How does an antibody hold a surface where aromatic rings lie among charged side chains and exposed loop backbone? Rings need snug nonpolar cover, while polar groups need partners to replace the water they lose. That is the problem posed by our target, a PRC-barrel domain-containing protein from Aerosakkonema funiforme. Structures and binding changes alike come from computation, not from the lab.

Target: MAFLRIDEFYPNYRKKLFGGDDIKGLAVYASGTDREIGIVLDALVDWDGRFQYLVIDTSSWGFAKKVLLPINSCLVDYEERRVYADGINKQKIQYLPDYYSTEQVDEDYEEQVRLIYEMQDANYLLAEQKQTISYHH

Starting antibody variable domains, heavy and light: VH: QVQLVQSGAEVKKPGASVKLSCKASGYGFRYAVINWVRQAPGQGLEWIGRITVIYDVTSYAQKFQGRATLTADESTSTAYMELSSLRSEDTAVYFCARKDLLTPVTAMLYWGQGTLVTVSS VL: DIQMTQSPSSLSASVGDRVTITCRASQSISKSLNWYQQKPGKAPKLLIYAASTLQSGVPSRFSGSGSGTDFTLTISSLQPEDFATYYCQQDYGEHDTFGQGTKVEIK

Predicted starting complex, target first:
């Protein structure tokens, strides 16, 4: 309802936006690493045609699920044919909801995705907890 | 930096058509989404439709489907709205309003000054 | 199409008053709600987008809240320049719609 697959919005989008290249099939890497986490399967747009999410197959990291990656959390490099995803790790993929279709992506679904991408690393939380304990005792 | 300048007032008879223009200054018209919104005297705002310039994709409010036609010309950075089979009820100020696909502001940030269209016999 | 109902249709207030305008959608629109201010003879001006994000250059006395079907625009301390008509607008569905407007007048 709020989102369309890019092919539904404009079937020949890559002729206009990517010079004939496609965002689908690009390898996805965690930012600042050479570690591949998945492959772009699809892109979701709003009714204006603004990209909102990439659909990522996470089987490269051993998960049997597709997840959403907010467009504002990634960088697309067409020369290197890579997508760099910010703030993603195995813990976050474990908690991210499965994606099957655009009909799932309502307010609650989007909020879950947002909260998980904003979630602090477990190691960071443990470091904060240790720091607090040191000040007391 | 972005400005929208609209064509001048029009006086039309019932049954005629009108074609309004909305010229964008600044850069990035290719990535613009141009909306058309009208306001009858003493009334609220009414959305007519939008055009996503890069794809030439349009959507129209049900009320205007078949009567309104939105187009855009990248070479002149100008959007157009044509409204056919005019009636007195179409008397209104017609605004163009712009969103940009590549910015975080998702709403209509830039507005033209409006064009008065008067339909009378 | 998604209908937007504003309340009240008009109100009278004094400088310094706290003003609250509500907008209700006929179905959930998540946070896809915008607020505009319009003065007579002028184009609308964007105040708030995505329910609660204040547009750059808009005074901090303006705030928005809500999600789903019920939304609120608040002016914490009304100023003389705030006498205008306010519109909510949804951009969740294929067709945008505006509320009918709320006129804020000086008491």
């Amino acid at each position: 309802m709020a989102f369309l697959r890019i092919d539904e919005f404009y079937p020949n989008y890559r002729k206009k936006l990517f010079g004939g290249d496609d965002i689908k099939g690009l390898a996805v890497y965690a930012s600042g690493t050479d570690r591949e986490i998945g492959i772009v399967l699809d892109a979701l747009v709003d009714w204006d045609g603004r990209f909102q999410y990439l659909v990522i197959d996470t089987s490269s990291w051993g998960f049997a699920k597709k997840v959403l990656l907010p467009i504002n959390s990634c960088l697309v490099d067409y020369e290197e044919r890579r997508v760099y995803a910010d703030g993603i790790n195995k813990q976050k993929i474990q908690y991210l909801p499965d994606y099957y279709s655009t009909e799932q992506v309502d307010e609650d679904y989007e909020e879950q995705v947002r909260l998980i991408y904003e979630m602090q690393d477990a190691n960071y939380l443990l470091a904060e907890q240790k720091q607090t304990i040191s000040y007391h005792h | 930096q972005v400005q929208l300048v609209q064509s001048g007032a029009e006086v039309k008879k019932p049954g005629a058509s009108v074609k309004l223009s909305c010229k964008a200054s600044g850069y990035g018209f290719r990535y613009a989404v141009i909306n058309w919104v009208r306001q009858a005297p003493g009334q609220g705002l009414e959305w007519i439709g939008r055009i996503t310039v890069i794809y030439d994709v349009t959507s129209y409010a049900q009320k205007f489907q078949g009567r309104a036609t939105l187009t855009a010309d990248e070479s002149t950075s100008t959007a157009y709205m044509e409204l056919s089979s005019l009636r007195s009820e179409d008397t209104a100020v017609y605004f163009c309003a712009r969103k940009d696909l590549l910015t975080p502001v998702t709403a209509m940030l830039y507005w033209g000054q409006g064009t008065l269209v008067t339909v009378s016999s | 199409d998604i209908q937007m109902t504003q309340s009240p249709s008009s109100l009278s207030a004094s400088v310094g008053d706290r003003v609250t305008i509500t907008c209700r959608a006929s179905q959930s629109i998540s946070k896809s709600l915008n607020w505009y201010q319009q003065k007579p003879g002028k184009a609308p001006k964007l105040l708030i987008y995505a329910a609660s994000t204040l547009q750059s250059g808009v005074p901090s006395r303006f705030s928005g809240s809500g999600s789903g079907t019920d939304f609120t625009l608040t002016i914490s301390s009304l100023q003389p320049e705030d006498f205008a008509t306010y519109y909510c607008q949804q951009d969740y569905g294929e067709h945008d719609t505006f509320g009918q407007g709320t006129k804020v007048e000086i008491k």

Numbering is sequential along each chain. Heavy CDR-H2 covers the target's Phe9, Tyr10, Tyr13, Lys16 and Leu17. Heavy Arg50 and Lys99 form salt bridges with target Asp48, while the light chain reaches target Ala2, Trp47 and Glu107. Each round modifies the baseline, the best design so far.

What happens with heavy V33Y + T103E? Val33 in CDR-H1 rests against target Asp48, and the backbone of Thr103 in CDR-H3 hydrogen-bonds to target Arg50.

Prediction: The modelled interface deteriorates sharply, and no reliable pose emerges. Tyrosine may crowd the Asp48 loop, though the glutamate could equally be responsible.

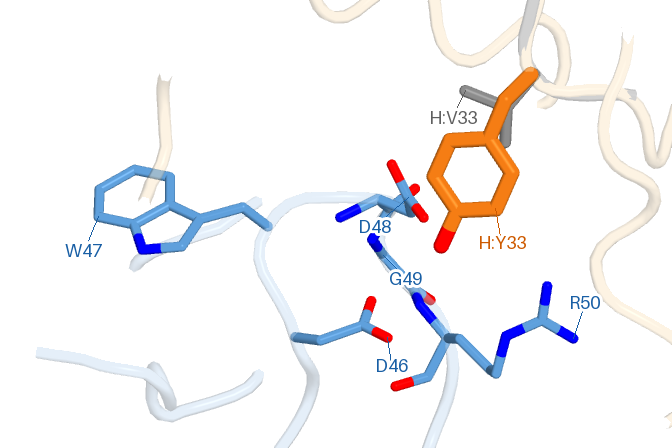
Heavy V33Y overlaid on the baseline pose near target Trp47, Asp48 and Arg50, with the old side chain gray, the new one orange and target residues blue. The close-ups each come from a single predicted structure, whose polar contacts are dashed; the text goes by what most predictions agree on, which may be fewer bonds.

How about heavy T106V + light G93Y? Heavy Thr106 only grazes target Asp48 and Arg50, and light Gly93 in CDR-L3 brushes target Trp47.

Prediction: The pair is tolerated, scoring about level, and the baseline stays. Valine now packs against target Arg50, while tyrosine merely skims Met1 and Trp47. These peripheral contacts apparently add little.

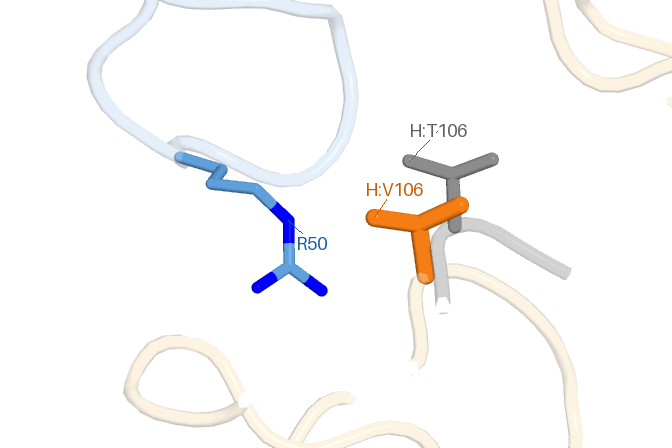
Heavy T106V beside target Arg50.

What of heavy I54K + light S30W? Heavy Ile54 lies against target Lys16 and Leu17, and light Ser30 in CDR-L1 against target Glu107.

Prediction: The substitutions are strongly damaging, leaving the placement uncertain. A lysine beside target Lys16 may be repelled, and tryptophan may be too bulky for the serine's place.

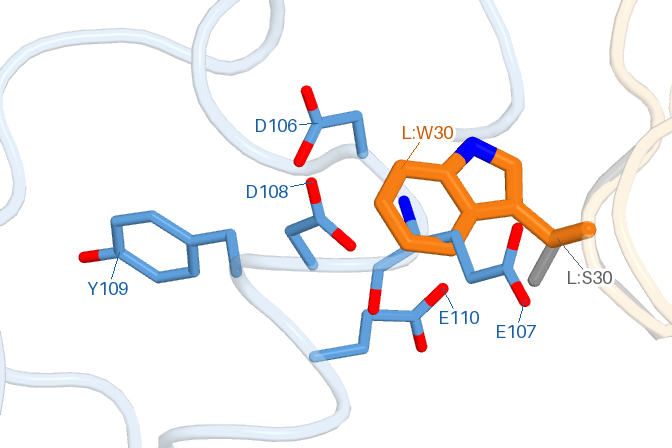
Light S30W overlaid on the baseline pose near target Asp106 through Glu110.

Where does heavy V33L + Y55F lead? Val33 contacts target Asp48, and Tyr55 nestles among target Phe9, Tyr10, Tyr13 and Lys16.

Prediction: The complex is greatly destabilized, with no dependable pose. Both enlargements of heavy Val33 accompany large losses, suggesting limited room, but removing the tyrosine hydroxyl may also matter.

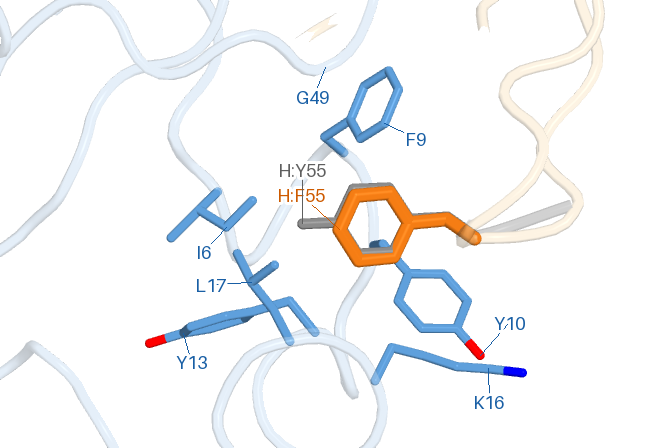
Heavy Y55F overlaid on the baseline pose among target Phe9, Tyr10, Tyr13 and Lys16.

And heavy Y55F + P104D? Tyr55 occupies that same aromatic cluster, while Pro104 in CDR-H3 has no consistent target contact.

Prediction: This variant is far inferior by the score and cannot be placed confidently. Suspicion of Y55F grows, although replacing proline could also loosen the loop.

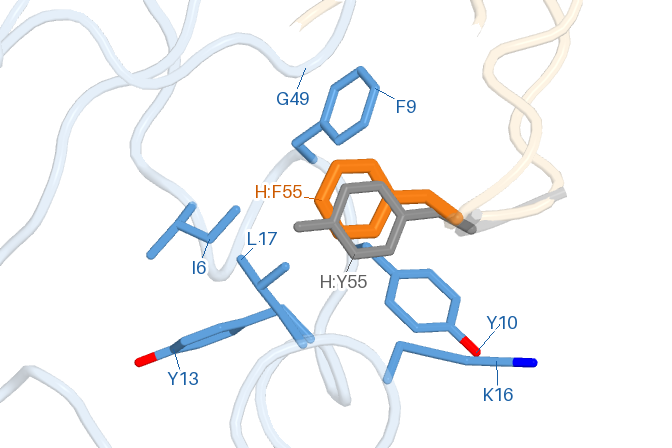
Heavy Y55F overlaid on the baseline pose beside target Phe9, Tyr10, Tyr13 and Leu17.

What follows from heavy L101W + light Y92H? Heavy Leu101 packs against target Asp48 and Arg50, hydrogen-bonding to the latter through its backbone. Light Tyr92 covers target Ala2.

Prediction: The modelled interface deteriorates badly. Tryptophan hydrogen-bonds to the target's Asp48 backbone and contacts Gly49 and Arg50, but histidine only brushes Met1, Ala2 and Trp47. The pose shifts, and heavy Lys99 stops packing against target Asp48. The smaller, more polar histidine may give up a useful support.

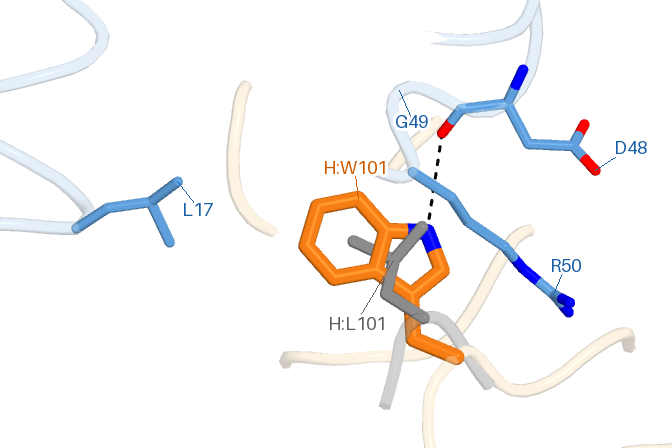
Heavy L101W near target Leu17, Asp48, Gly49 and Arg50.

How does heavy D100F + light Y92F fare? Heavy Asp100 in CDR-H3 offers a backbone hydrogen bond to target Arg50, and light Tyr92 touches target Ala2.

Prediction: The pair is damaging. Both contacts survive, so they do not explain the loss. Perhaps the aspartate's charge or the tyrosine's hydroxyl helps organize the antibody's loops.

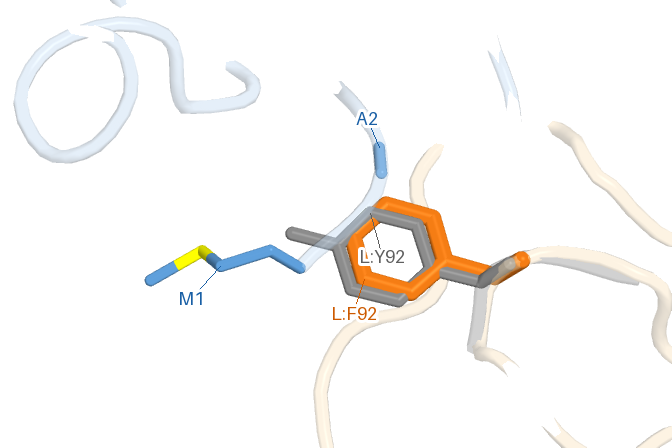
Light Y92F beside target Met1 and Ala2.

What about heavy L102E + light E94K? Heavy Leu102 scarcely reaches target Arg50, and light Glu94 leans on target Trp47.

Prediction: The pair is advantageous and becomes the baseline. Contacts hardly change: glutamate grazes target Arg50, and lysine packs against Trp47. Electrostatics may be the reason, since an acid now lies near a target arginine and a cation beside an electron-rich ring. Neither substitution can be credited alone.

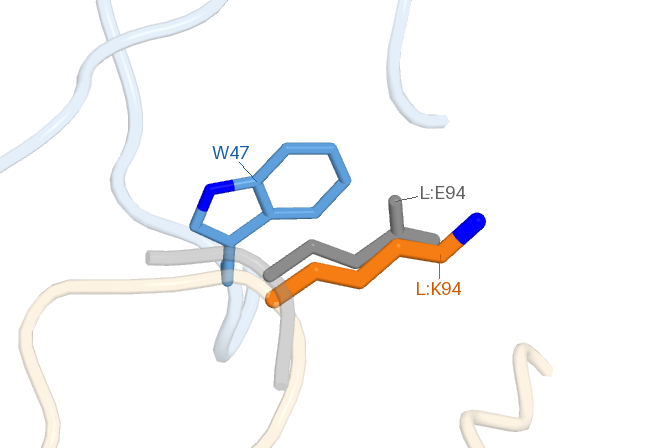
Light E94K beside target Trp47.

What comes of heavy L101W + light S30G? Heavy Leu101 now contacts target Asp48, Gly49 and Arg50, and light Ser30 still meets target Glu107.

Prediction: The modelled interface improves, and both substitutions are carried forward. Tryptophan spans target Leu17, Gly49, Arg50 and Tyr135, keeps the backbone bond to Arg50 and adds a hydrogen bond to the Asp48 backbone. Glycine barely reaches target Glu107. Heavy Tyr31 gains packing with target Tyr135 and His136 and a hydrogen bond to the Tyr135 backbone, while heavy Lys99 and Thr106 lose some packing.

The large ring plausibly links separate parts of the site. Yet L101W also appeared in a large loss, with another partner and baseline, so its value may depend on context.

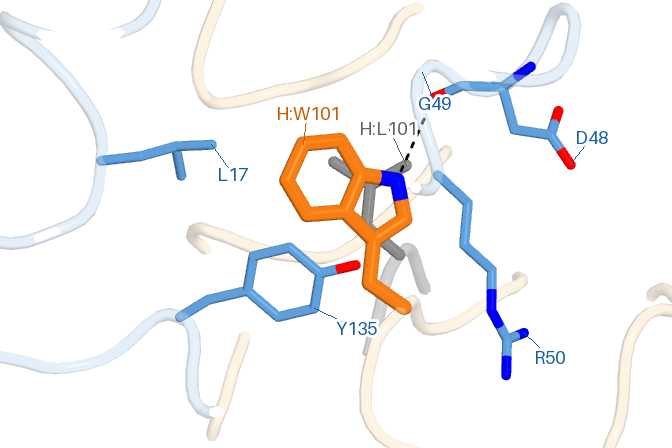
Heavy L101W among target Leu17, Asp48, Gly49, Arg50 and Tyr135.

How does the complex respond to heavy V57W + W101D? Val57 in CDR-H2 touches target Phe9, and Trp101 makes the broad contact just described.

Prediction: It is severely destabilized, and no trustworthy pose remains. Aspartate would remove the ring's packing and put negative charge near target Asp48, while tryptophan may overfill the space by Phe9.

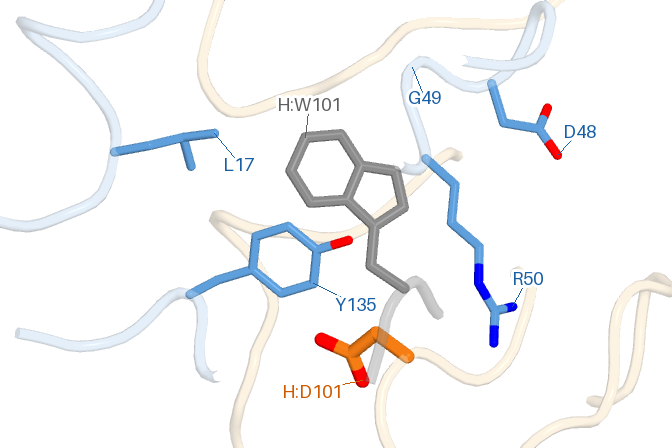
Heavy W101D overlaid on the baseline pose near target Leu17, Asp48, Arg50 and Tyr135.

What does heavy Y55F + E102L do? Tyr55 sits in the target's aromatic cluster. In this baseline, Glu102 packs against target Tyr135 and His136 and hydrogen-bonds to the histidine.

Prediction: The variant is markedly inferior by the score. Phenylalanine keeps the tyrosine's neighbors and adds target Ile6 and Leu17, but leucine makes no lasting contact, and heavy Tyr31 loses target Tyr135 and His136. Glutamate may help secure that end of the target. Y55F again accompanies a large loss, though never on its own.

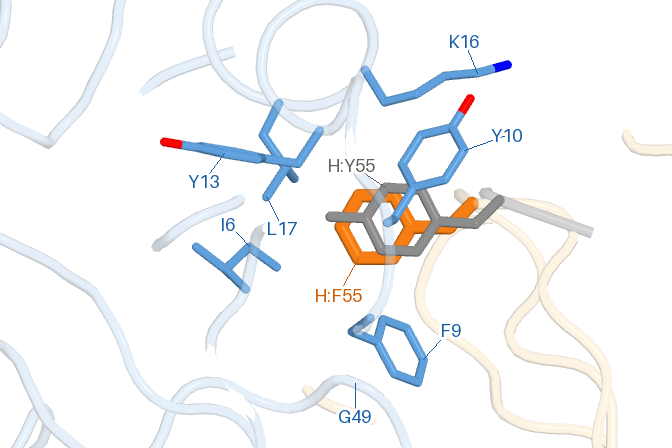
Heavy Y55F among target Ile6, Phe9, Tyr10, Tyr13, Lys16 and Leu17.

What should we expect of heavy P104G + light Y92F? Heavy Pro104 just brushes target Arg50, and light Tyr92 now covers target Met1 and Ala2.

Prediction: The modelled interface deteriorates. Glycine has no stable contact, and phenylalanine retains only target Met1. A more flexible CDR-H3 could be costly, as could the missing hydroxyl, since both Y92F variants fall below their baselines.

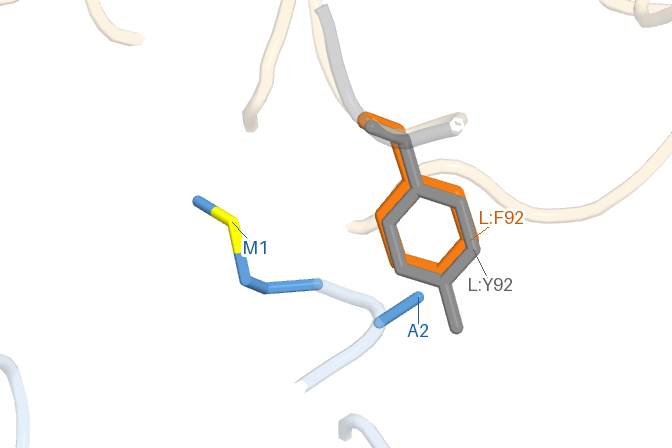
Light Y92F near target Met1 and Ala2.

Where do we land with heavy V57I + light G93P? Heavy Val57 meets target Phe9, and light Gly93 skims target Trp47.

Prediction: The pair is highly damaging. Isoleucine adds target Tyr10, proline packs against Ala2 and Trp47, and the light Lys31 backbone hydrogen-bonds to Glu107. However, heavy Thr52 loses its packing on target Phe9, heavy Trp101 loses Leu17, and heavy Tyr31 loses its hydrogen bond to Tyr135. Local gains seem to come at the expense of the wider fit.

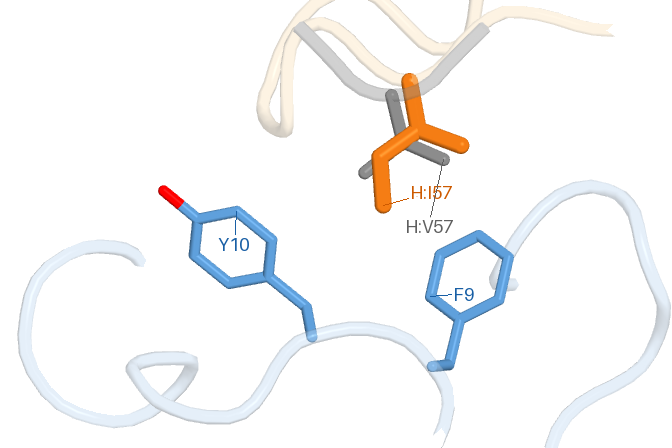
Heavy V57I beside target Phe9 and Tyr10.

And what of heavy I54Y + T103F? Ile54 packs against target Lys16 and Leu17, and the Thr103 backbone hydrogen-bonds to target Arg50.

Prediction: The complex is strongly destabilized and has no convincing pose. Both positions lose a compact, branched side chain, as they did in earlier large losses, so shape may matter at either.

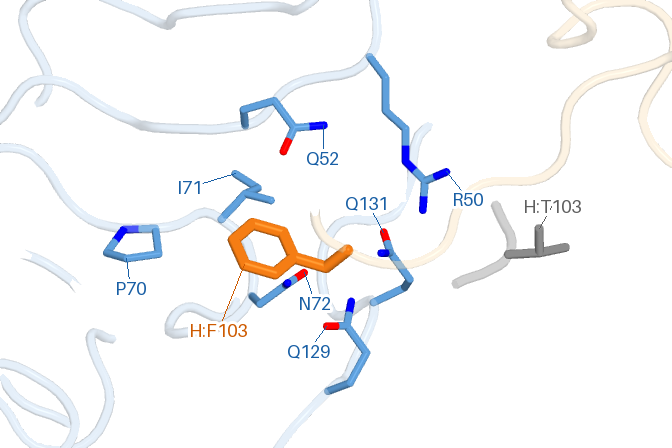
Heavy T103F overlaid on the baseline pose near target Arg50, Gln52, Pro70 and Asn72.

The best design overall carries heavy L101W + L102E and light S30G + E94K. It is superior to the start by the score, and its interface is modelled with confidence.

Final design: VH: QVQLVQSGAEVKKPGASVKLSCKASGYGFRYAVINWVRQAPGQGLEWIGRITVIYDVTSYAQKFQGRATLTADESTSTAYMELSSLRSEDTAVYFCARKDWETPVTAMLYWGQGTLVTVSS VL: DIQMTQSPSSLSASVGDRVTITCRASQSIGKSLNWYQQKPGKAPKLLIYAASTLQSGVPSRFSGSGSGTDFTLTISSLQPEDFATYYCQQDYGKHDTFGQGTKVEIK

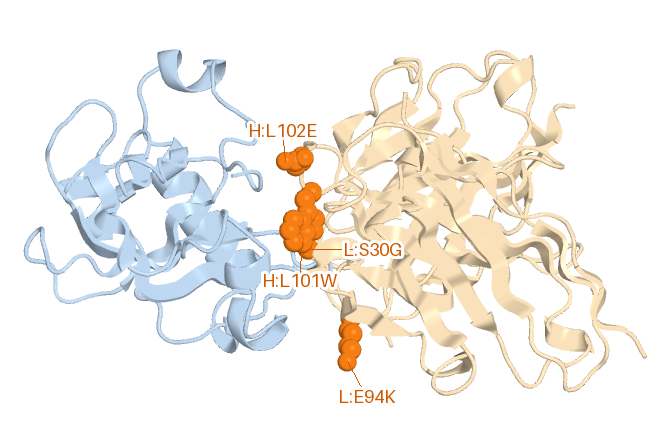
The final complex, with the target pale blue, the antibody pale orange and side chains that differ from the start as orange spheres.

So what does this target want? The predictions favor heavy Tyr55 in the target's aromatic cluster, flanked by compact heavy Thr52, Ile54 and Val57. Target Asp48 is met by positive charges from heavy Arg50 and Lys99, with small heavy Val33 alongside, and target Arg50 by the CDR-H3 backbone. Heavy Trp101 supplies a broad ring between target Leu17, Arg50 and Tyr135, while heavy Glu102 and Tyr31 add packing and hydrogen bonds at target Tyr135 and His136. On the light chain, the models favor Tyr92 over the target's first residues and Lys94 against its Trp47.

The predictions discourage added bulk at heavy 33 and 57, replacing heavy Ile54, Thr103 or Pro104, and stripping the hydroxyl from heavy Tyr55 or light Tyr92. Because every substitution came with a partner, these preferences remain inferences.